Interviewer: The target is the YopX protein domain-containing protein: MKQIRLGDFIEVTERLDQESFFGQLIDIAPCIWARGDFLRLVDDAGNEVQVNTVNIDMINGTVVGEIIRNAHGFMYCEEKI

The starting antibody Fv is: VH: DVQLQESGPSLVKPSQTLSLTCSVTGDSVTSEAWSWIRKFPGNRLEYMGYVDSDGDTGYNPSLKSRISITRDTSKNQYYLDLNSVTTEDTATYYCANAYFEYWGQGTLVTVSA VL: DIVLTQSPATLSVTPGNSVSLSCRASQSVYNLLHWYQQKSHESPRLLIKYALQSESGIPSRFRGRGRGTRFRLSINSVETEDFGMYFCQQFYQLQLTFGGGTKLEIK

Predicted starting complex, target first:
Amino acid sequence: MKQIRLGDFIEVTERLDQESFFGQLIDIAPCIWARGDFLRLVDDAGNEVQVNTVNIDMINGTVVGEIIRNAHGFMYCEEKI
Amino acid sequence: DVQLQESGPSLVKPSQTLSLTCSVTGDSVTSEAWSWIRKFPGNRLEYMGYVDSDGDTGYNPSLKSRISITRDTSKNQYYLDLNSVTTEDTATYYCANAYFEYWGQGTLVTVSA
Amino acid sequence: DIVLTQSPATLSVTPGNSVSLSCRASQSVYNLLHWYQQKSHESPRLLIKYALQSESGIPSRFRGRGRGTRFRLSINSVETEDFGMYFCQQFYQLQLTFGGGTKLEIK
Repeated sequence: MKQIRLGDFIEVTERLDQESFFGQLIDIAPCIWARGDFLRLVDDAGNEVQVNTVNIDMINGTVVGEIIRNAHGFMYCEEKI
Repeated sequence: DVQLQESGPSLVKPSQTLSLTCSVTGDSVTSEAWSWIRKFPGNRLEYMGYVDSDGDTGYNPSLKSRISITRDTSKNQYYLDLNSVTTEDTATYYCANAYFEYWGQGTLVTVSA
Repeated sequence: DIVLTQSPATLSVTPGNSVSLSCRASQSVYNLLHWYQQKSHESPRLLIKYALQSESGIPSRFRGRGRGTRFRLSINSVETEDFGMYFCQQFYQLQLTFGGGTKLEIK
């Protein structure tokens, strides 16, 4: 598993529309009303996106299998069959 | 196959406390967060609040002084208490999990003198 | 509070035709929006979660799109079983709010 820390720049690709967003991870938090966690990313122009981990297809070009929130940000691994 | 079923009185007098039970089967009440939602005459839906897997609660601010959501883990149930009701609290009340995937059938509660 | 405005209030359609229902938020809710169907005498049924993702068991003729403040639910080739109320709901922040609904009825 790879660790991403708050403040790191990452690229996230969403599952259904294949849109990608590159930005700095400023937050990850759970939500009472949603499965998974929510990432907040901000690009260098100040554009903000909020992405639910259940909607994430890829992180940094890796198709993700599991995303685990922790005290530093989150960890992820490649999808396994 | 999680199933939810609301139960309680269908008629409550103004100023009394409306008390409802949601019975949960197919899942433990401690494994998820659970919500109450109501639908007024005229098709307006209102989120009321939740109790989470740790027993902590969050309430719609418009109801905060009157609402209490609790649970009984031994009976696998959670509850709604709404104090000091008026006729404006007449609605169909639904229990649902916090992800809104499973809903009870709903129970109509009429507040009338 | 975040206001969700659904339009039209009533949509009359002949079965076999396609429709698109609108939900507009008073501020961005990102993709934290669900769509529900509610038929007479039934509880709400989750159709589309996170603006785009069909719930398990939902026919493929139901499609969600949008993010931010403008969302749509499309129903391709409406079937007679599709008539009823449709609601959008945001869960970005408490107080969670629902739209006023669109009634889909036979033309």

Designer: Every structure and effect on binding here is a model's prediction, presumably a reasonable guess, but never measured.

Interviewer: Numbering each chain sequentially, what does light Tyr30Phe do? The tyrosine rests against target Gln50.

Designer: The design is far less likely to bind, by the model. No reliable pose emerges, and the contacts don't explain why losing one hydroxyl costs so much.

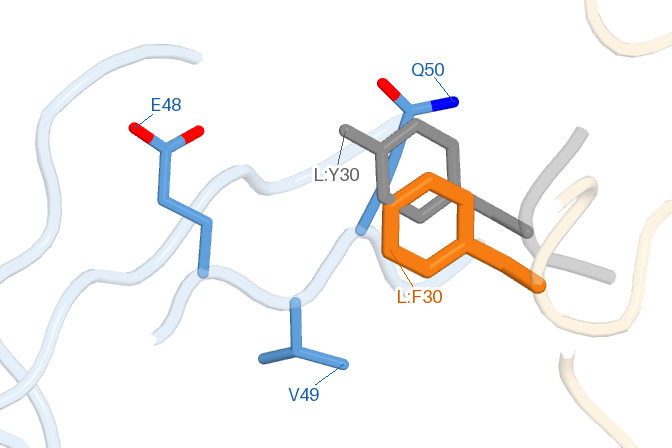
Light Tyr30Phe beside target Glu48, Val49 and Gln50, with the old side chain gray, the new orange and the target blue. Here and below, any dashes link polar atoms that lie close in one sampled model; a bond that most other predictions lack is treated as absent in the text.

Interviewer: What about heavy Tyr50Ser + light Leu52Ala? The tyrosine contacts target Ile32 and Trp33, the leucine target Leu16.

Designer: Predicted binding is much weaker, with no settled pose. Both mutations shrink side chains that cover hydrophobic target residues, so either could be responsible.

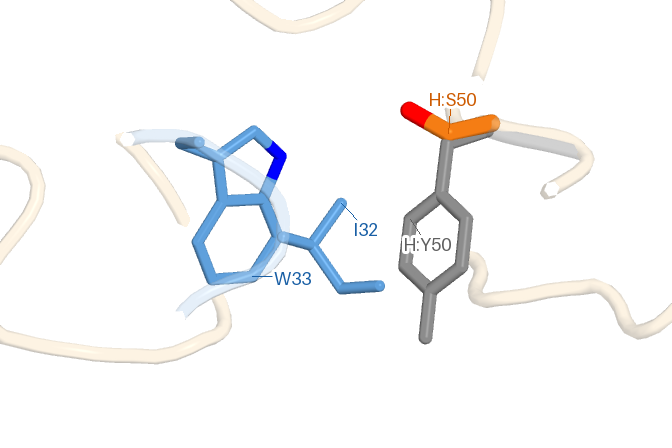
Heavy Tyr50Ser, overlaid on the earlier pose, with target Ile32 and Trp33.

Interviewer: And heavy Tyr99Pro + light Tyr92Asn? Heavy Tyr99 lies along target Trp33, Ala34 and Arg35, while light Tyr92 grazes target Gln50.

Designer: That pair is expected to hurt badly. The model cannot place the antibody with confidence. I suspect the proline, since it replaces the residue with broader contact.

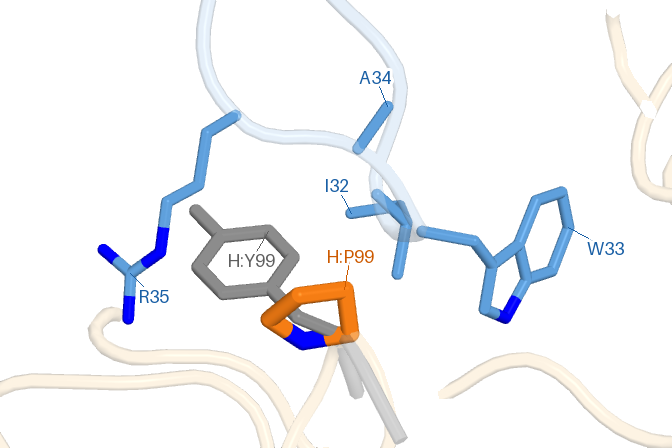
Heavy Tyr99Pro, overlaid on the earlier pose, with target Ile32 through Arg35.

Interviewer: How does light Phe91His + light Leu96Ala fare? Both original residues touch target Trp33, and Phe91 also meets target Ala34.

Designer: By the model, binding becomes far less likely, and the pose is uncertain. A more polar ring and a shorter side chain probably weaken the tryptophan's hydrophobic surroundings, though their effects can't be separated.

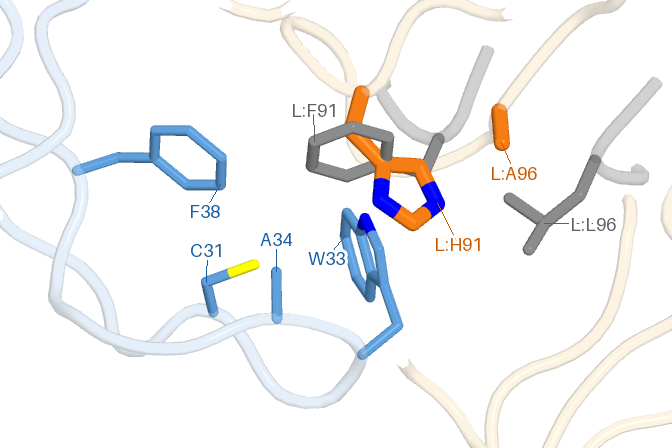
Light Phe91His + light Leu96Ala with target Cys31, Trp33, Ala34 and Phe38.

Interviewer: What about heavy Tyr99Pro alone, replacing the ring along target Trp33 through Arg35?

Designer: It is predicted to bind much more weakly, without a dependable pose. So proline suffices to do the damage, perhaps by shortening the side chain's reach and constraining the CDR-H3 backbone.

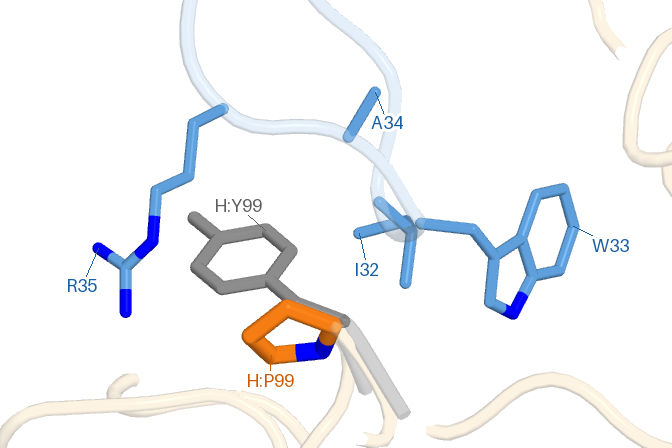
Heavy Tyr99Pro, overlaid on the earlier pose, beside target Ile32 through Arg35.

Interviewer: Light Leu32 sits against target Phe38. What does light Leu32Arg do?

Designer: I expect it to hurt greatly, going by the model, which finds no convincing pose. A long, charged side chain probably fits poorly where leucine meets an aromatic ring.

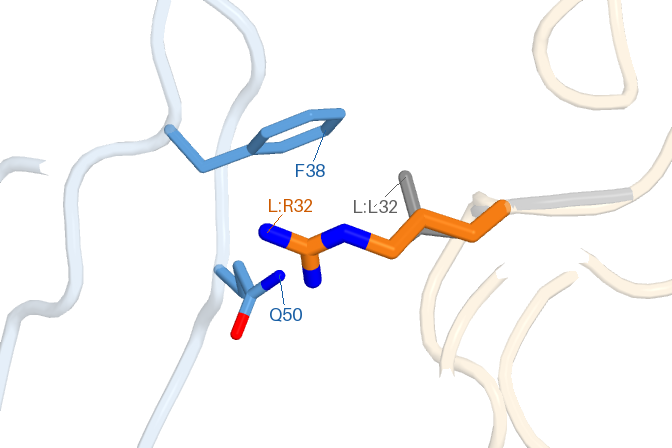
Light Leu32Arg, overlaid on the earlier pose, with target Phe38 and Gln50.

Interviewer: And heavy Tyr99Gln + heavy Glu101Trp? The tyrosine spans target Trp33 through Arg35, and the glutamate forms a salt bridge with that arginine.

Designer: This design is far less likely to bind, by the model, and has no clear pose. Tryptophan cannot keep the charge pairing and glutamine offers less surface, but either mutation might dominate.

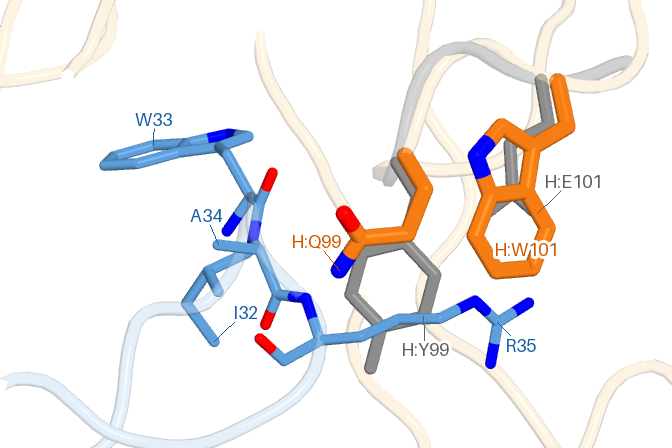
Heavy Tyr99Gln + heavy Glu101Trp, overlaid on the earlier pose, with target Ile32 through Arg35.

Interviewer: What happens with light Tyr92Thr, where the tyrosine only brushes target Gln50?

Designer: It is predicted to bind more tightly and becomes the current lead. Threonine makes no consistent target contact, but light Asn31 gains a hydrogen bond to target Glu14. Removing a bulky, little-used ring may let neighboring loops settle.

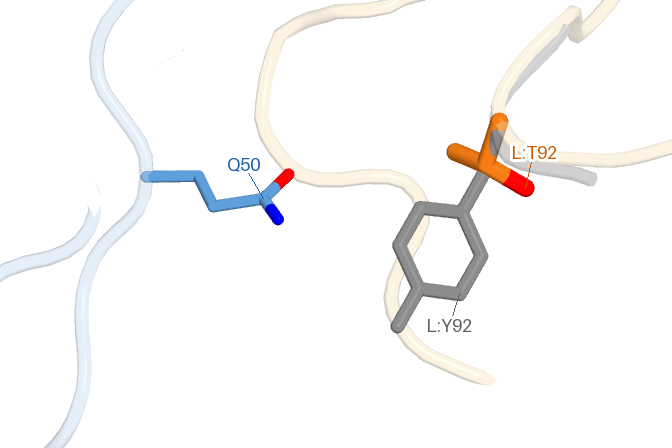
Light Tyr92Thr near target Gln50.

Interviewer: On that lead, what about light Leu94Asn? The leucine leans on target Trp33.

Designer: Predicted binding is about the same, so the mutation isn't kept. Asparagine hardly reaches Trp33, and light Tyr50 loses its contact with target Ala34 and its hydrogen bond to the target Arg35 backbone. Those interactions seem dispensable here.

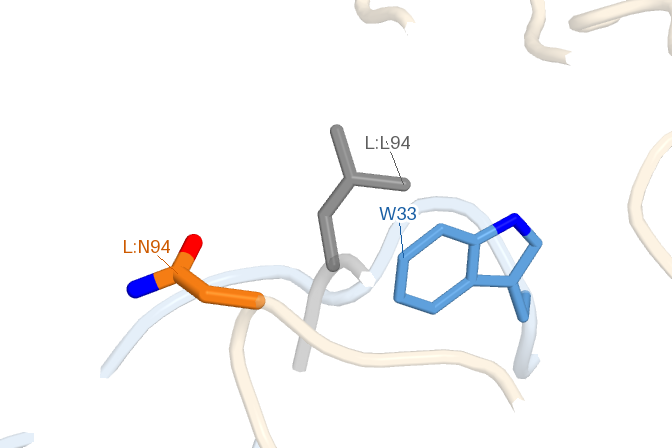
Light Leu94Asn beside target Trp33, with the old binder overlaid on the new pose.

Interviewer: With light Thr92 in place, how does heavy Tyr99Pro fare, swapping the ring against target Trp33 through Arg35?

Designer: It is again expected to hurt severely, leaving no trustworthy pose. The improved light chain apparently cannot compensate.

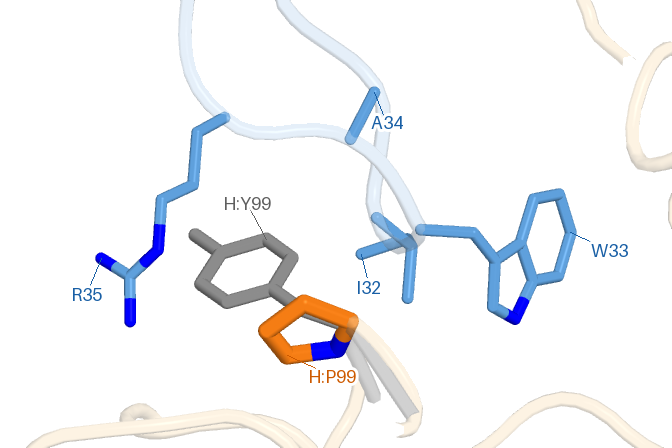
Heavy Tyr99Pro, overlaid on the lead's pose, with target Ile32 through Arg35.

Interviewer: And heavy Ala33Phe + light Asn31Tyr? The alanine just reaches target Ile32, and the asparagine hydrogen-bonds to target Glu14.

Designer: Binding is predicted to weaken sharply, with no firm pose. Either large ring could crowd the interface, and the asparagine's hydrogen bond may be missed.

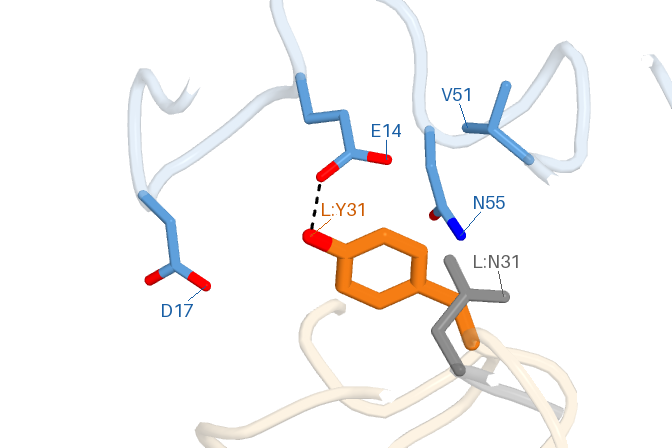
Light Asn31Tyr with target Glu14, Asp17, Val51 and Asn55.

Interviewer: What about light Tyr30Phe + light Leu94Asn, whose original residues contact target Gln50 and Trp33, respectively?

Designer: Together they are expected to help, and this becomes the current lead. Light Phe30 spreads across target Glu48, Val49 and Gln50, while light Asn94 only skims target Trp33. Light Tyr50 gains contact with target Asn52 but loses its hydrogen bond to the target backbone, and light Gln93 reaches target Phe38.

Alone, Tyr30Phe is predicted to hurt the starting design greatly, so its effect seems to depend on light Thr92, Asn94 or both.

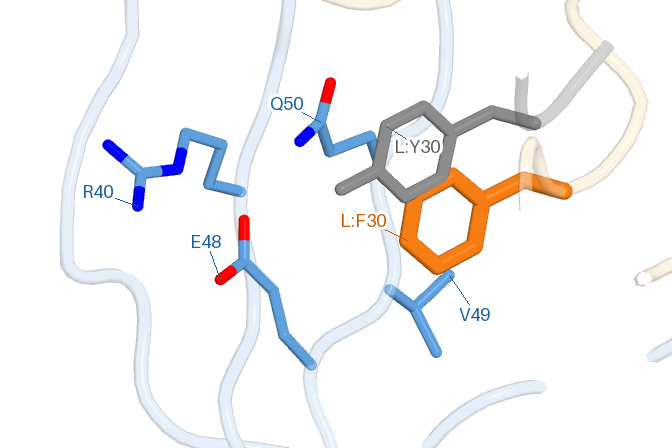
Light Tyr30Phe with target Arg40, Glu48, Val49 and Gln50.

Interviewer: How about heavy Tyr99Pro + light Thr92Asn? The tyrosine lines target Trp33 through Arg35, and the threonine now lightly touches target Trp33, Phe38 and Gln50.

Designer: The model makes binding far less likely and gives no credible pose. Proline alone could account for that, so we learn little about the asparagine.

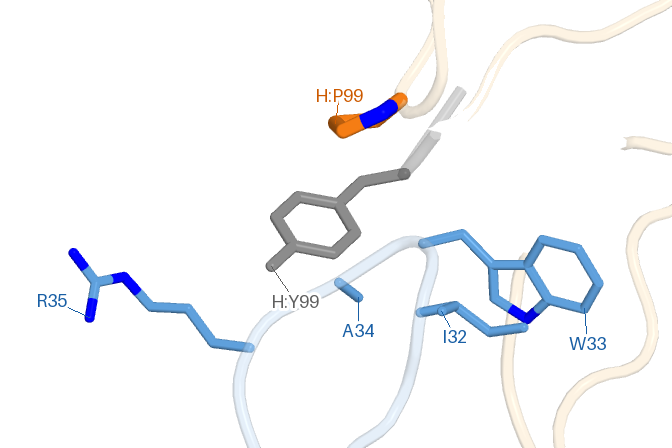
Heavy Tyr99Pro with target Ile32 through Arg35.

Interviewer: What does light Tyr50Phe + light Gln53Asn do? The tyrosine covers target Ala34, Asn52, Val54 and Asn55, and the glutamine meets target Leu16.

Designer: Tighter binding is predicted, making this the current lead. Both replacements keep those contacts, and light Phe91 gains target Phe38. The tyrosine's hydroxyl had already lost its backbone partner, so shedding it may be favorable, but neither mutation can be credited alone.

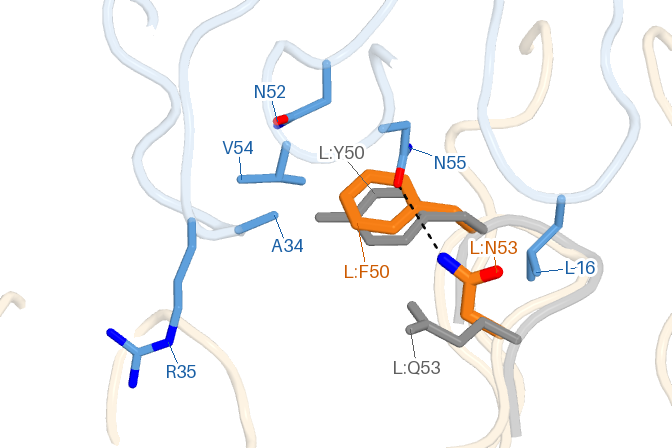
Light Tyr50Phe + light Gln53Asn with target Leu16, Ala34, Arg35, Asn52, Val54 and Asn55.

Interviewer: And heavy Tyr99Arg + light Gln93Met? The tyrosine now spans target Ile32 through Arg35, while the glutamine grazes target Gln50.

Designer: It is about as likely to bind, by the model, so the current lead stays. The arginine retains target Trp33 through Arg35, perhaps because its long chain can substitute for the ring. The methionine contacts target Phe38, Arg40 and Gln50, with a backbone hydrogen bond to Gln50, but light Phe91 loses target Phe38. Gains and losses may cancel.

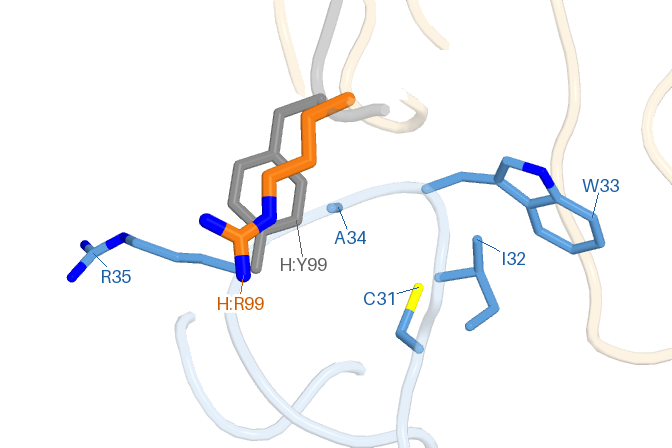
Heavy Tyr99Arg with target Cys31 through Arg35.

Interviewer: What about heavy Ala98Met + light Phe50Gln? The alanine touches target Ile32, and the phenylalanine covers target Ala34, Asn52, Val54 and Asn55.

Designer: This is predicted to bind much more weakly and isn't kept. The methionine reaches target Ile32 and Trp33. The glutamine hydrogen-bonds to target Asn52 and Asn55 but leaves Ala34 and Val54. Elsewhere, heavy Tyr50 loses target Trp33, light Phe30 loses target Glu48, and light Leu52 loses target Asp17. The hydrogen bonds may not repay the lost hydrophobic contact, or methionine may push the partners out of alignment.

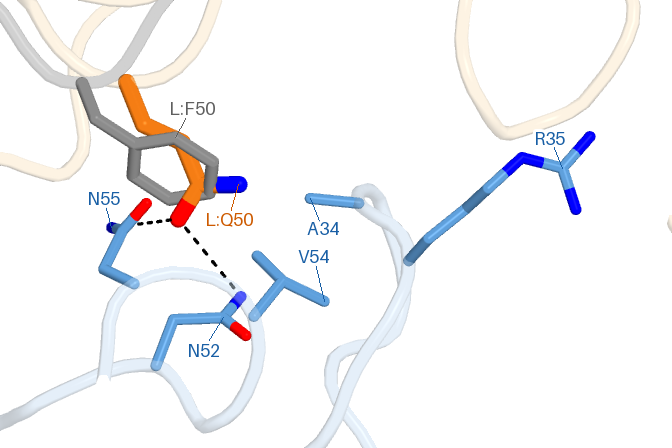
Light Phe50Gln with target Ala34, Arg35, Asn52, Val54 and Asn55.

Interviewer: Which design is best overall?

Designer: The one carrying light Tyr30Phe + Tyr50Phe + Gln53Asn + Tyr92Thr + Leu94Asn, with the heavy chain unchanged. It is predicted to bind far more tightly than the start, with a confidently modelled interface.

Its sequence is: VH: DVQLQESGPSLVKPSQTLSLTCSVTGDSVTSEAWSWIRKFPGNRLEYMGYVDSDGDTGYNPSLKSRISITRDTSKNQYYLDLNSVTTEDTATYYCANAYFEYWGQGTLVTVSA VL: DIVLTQSPATLSVTPGNSVSLSCRASQSVFNLLHWYQQKSHESPRLLIKFALNSESGIPSRFRGRGRGTRFRLSINSVETEDFGMYFCQQFTQNQLTFGGGTKLEIK

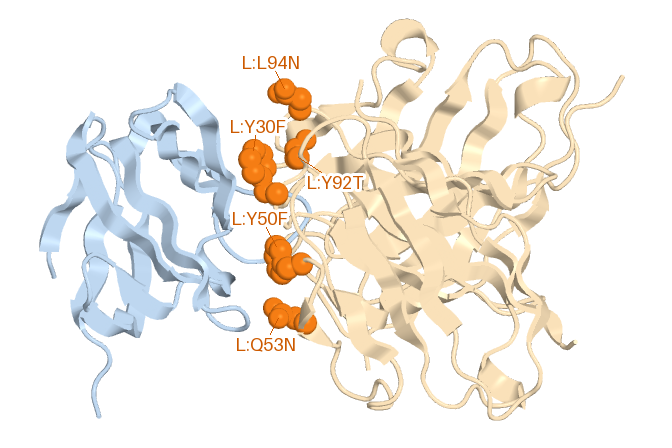
The final complex, with the target pale blue, the binder pale orange and side chains that differ from the start as orange spheres.

Interviewer: So what does this target want from a binder?

Designer: The predictions favor aromatic and hydrophobic side chains around target Trp33: heavy Tyr47, Tyr50, Tyr99 and Phe100, and light Phe91 and Leu96. Heavy Tyr47 also supplies a hydrogen bond. They favor leucine at light 32 against target Phe38, a ring at light 50 over target Ala34 and Val54, and small threonine at light 92. Phenylalanine at light 30 suits target Glu48 through Gln50 only alongside other mutations.

The best model also pairs heavy Glu101 with target Arg35, light Arg67 with target Glu14 and Asp17, and light Asn31 with target Glu14.

The clearest things to avoid are proline at heavy 99 and arginine at light 32. The paired mutations also argue, less directly, against stripping hydrophobic cover from the target or adding bulk near target Ile32.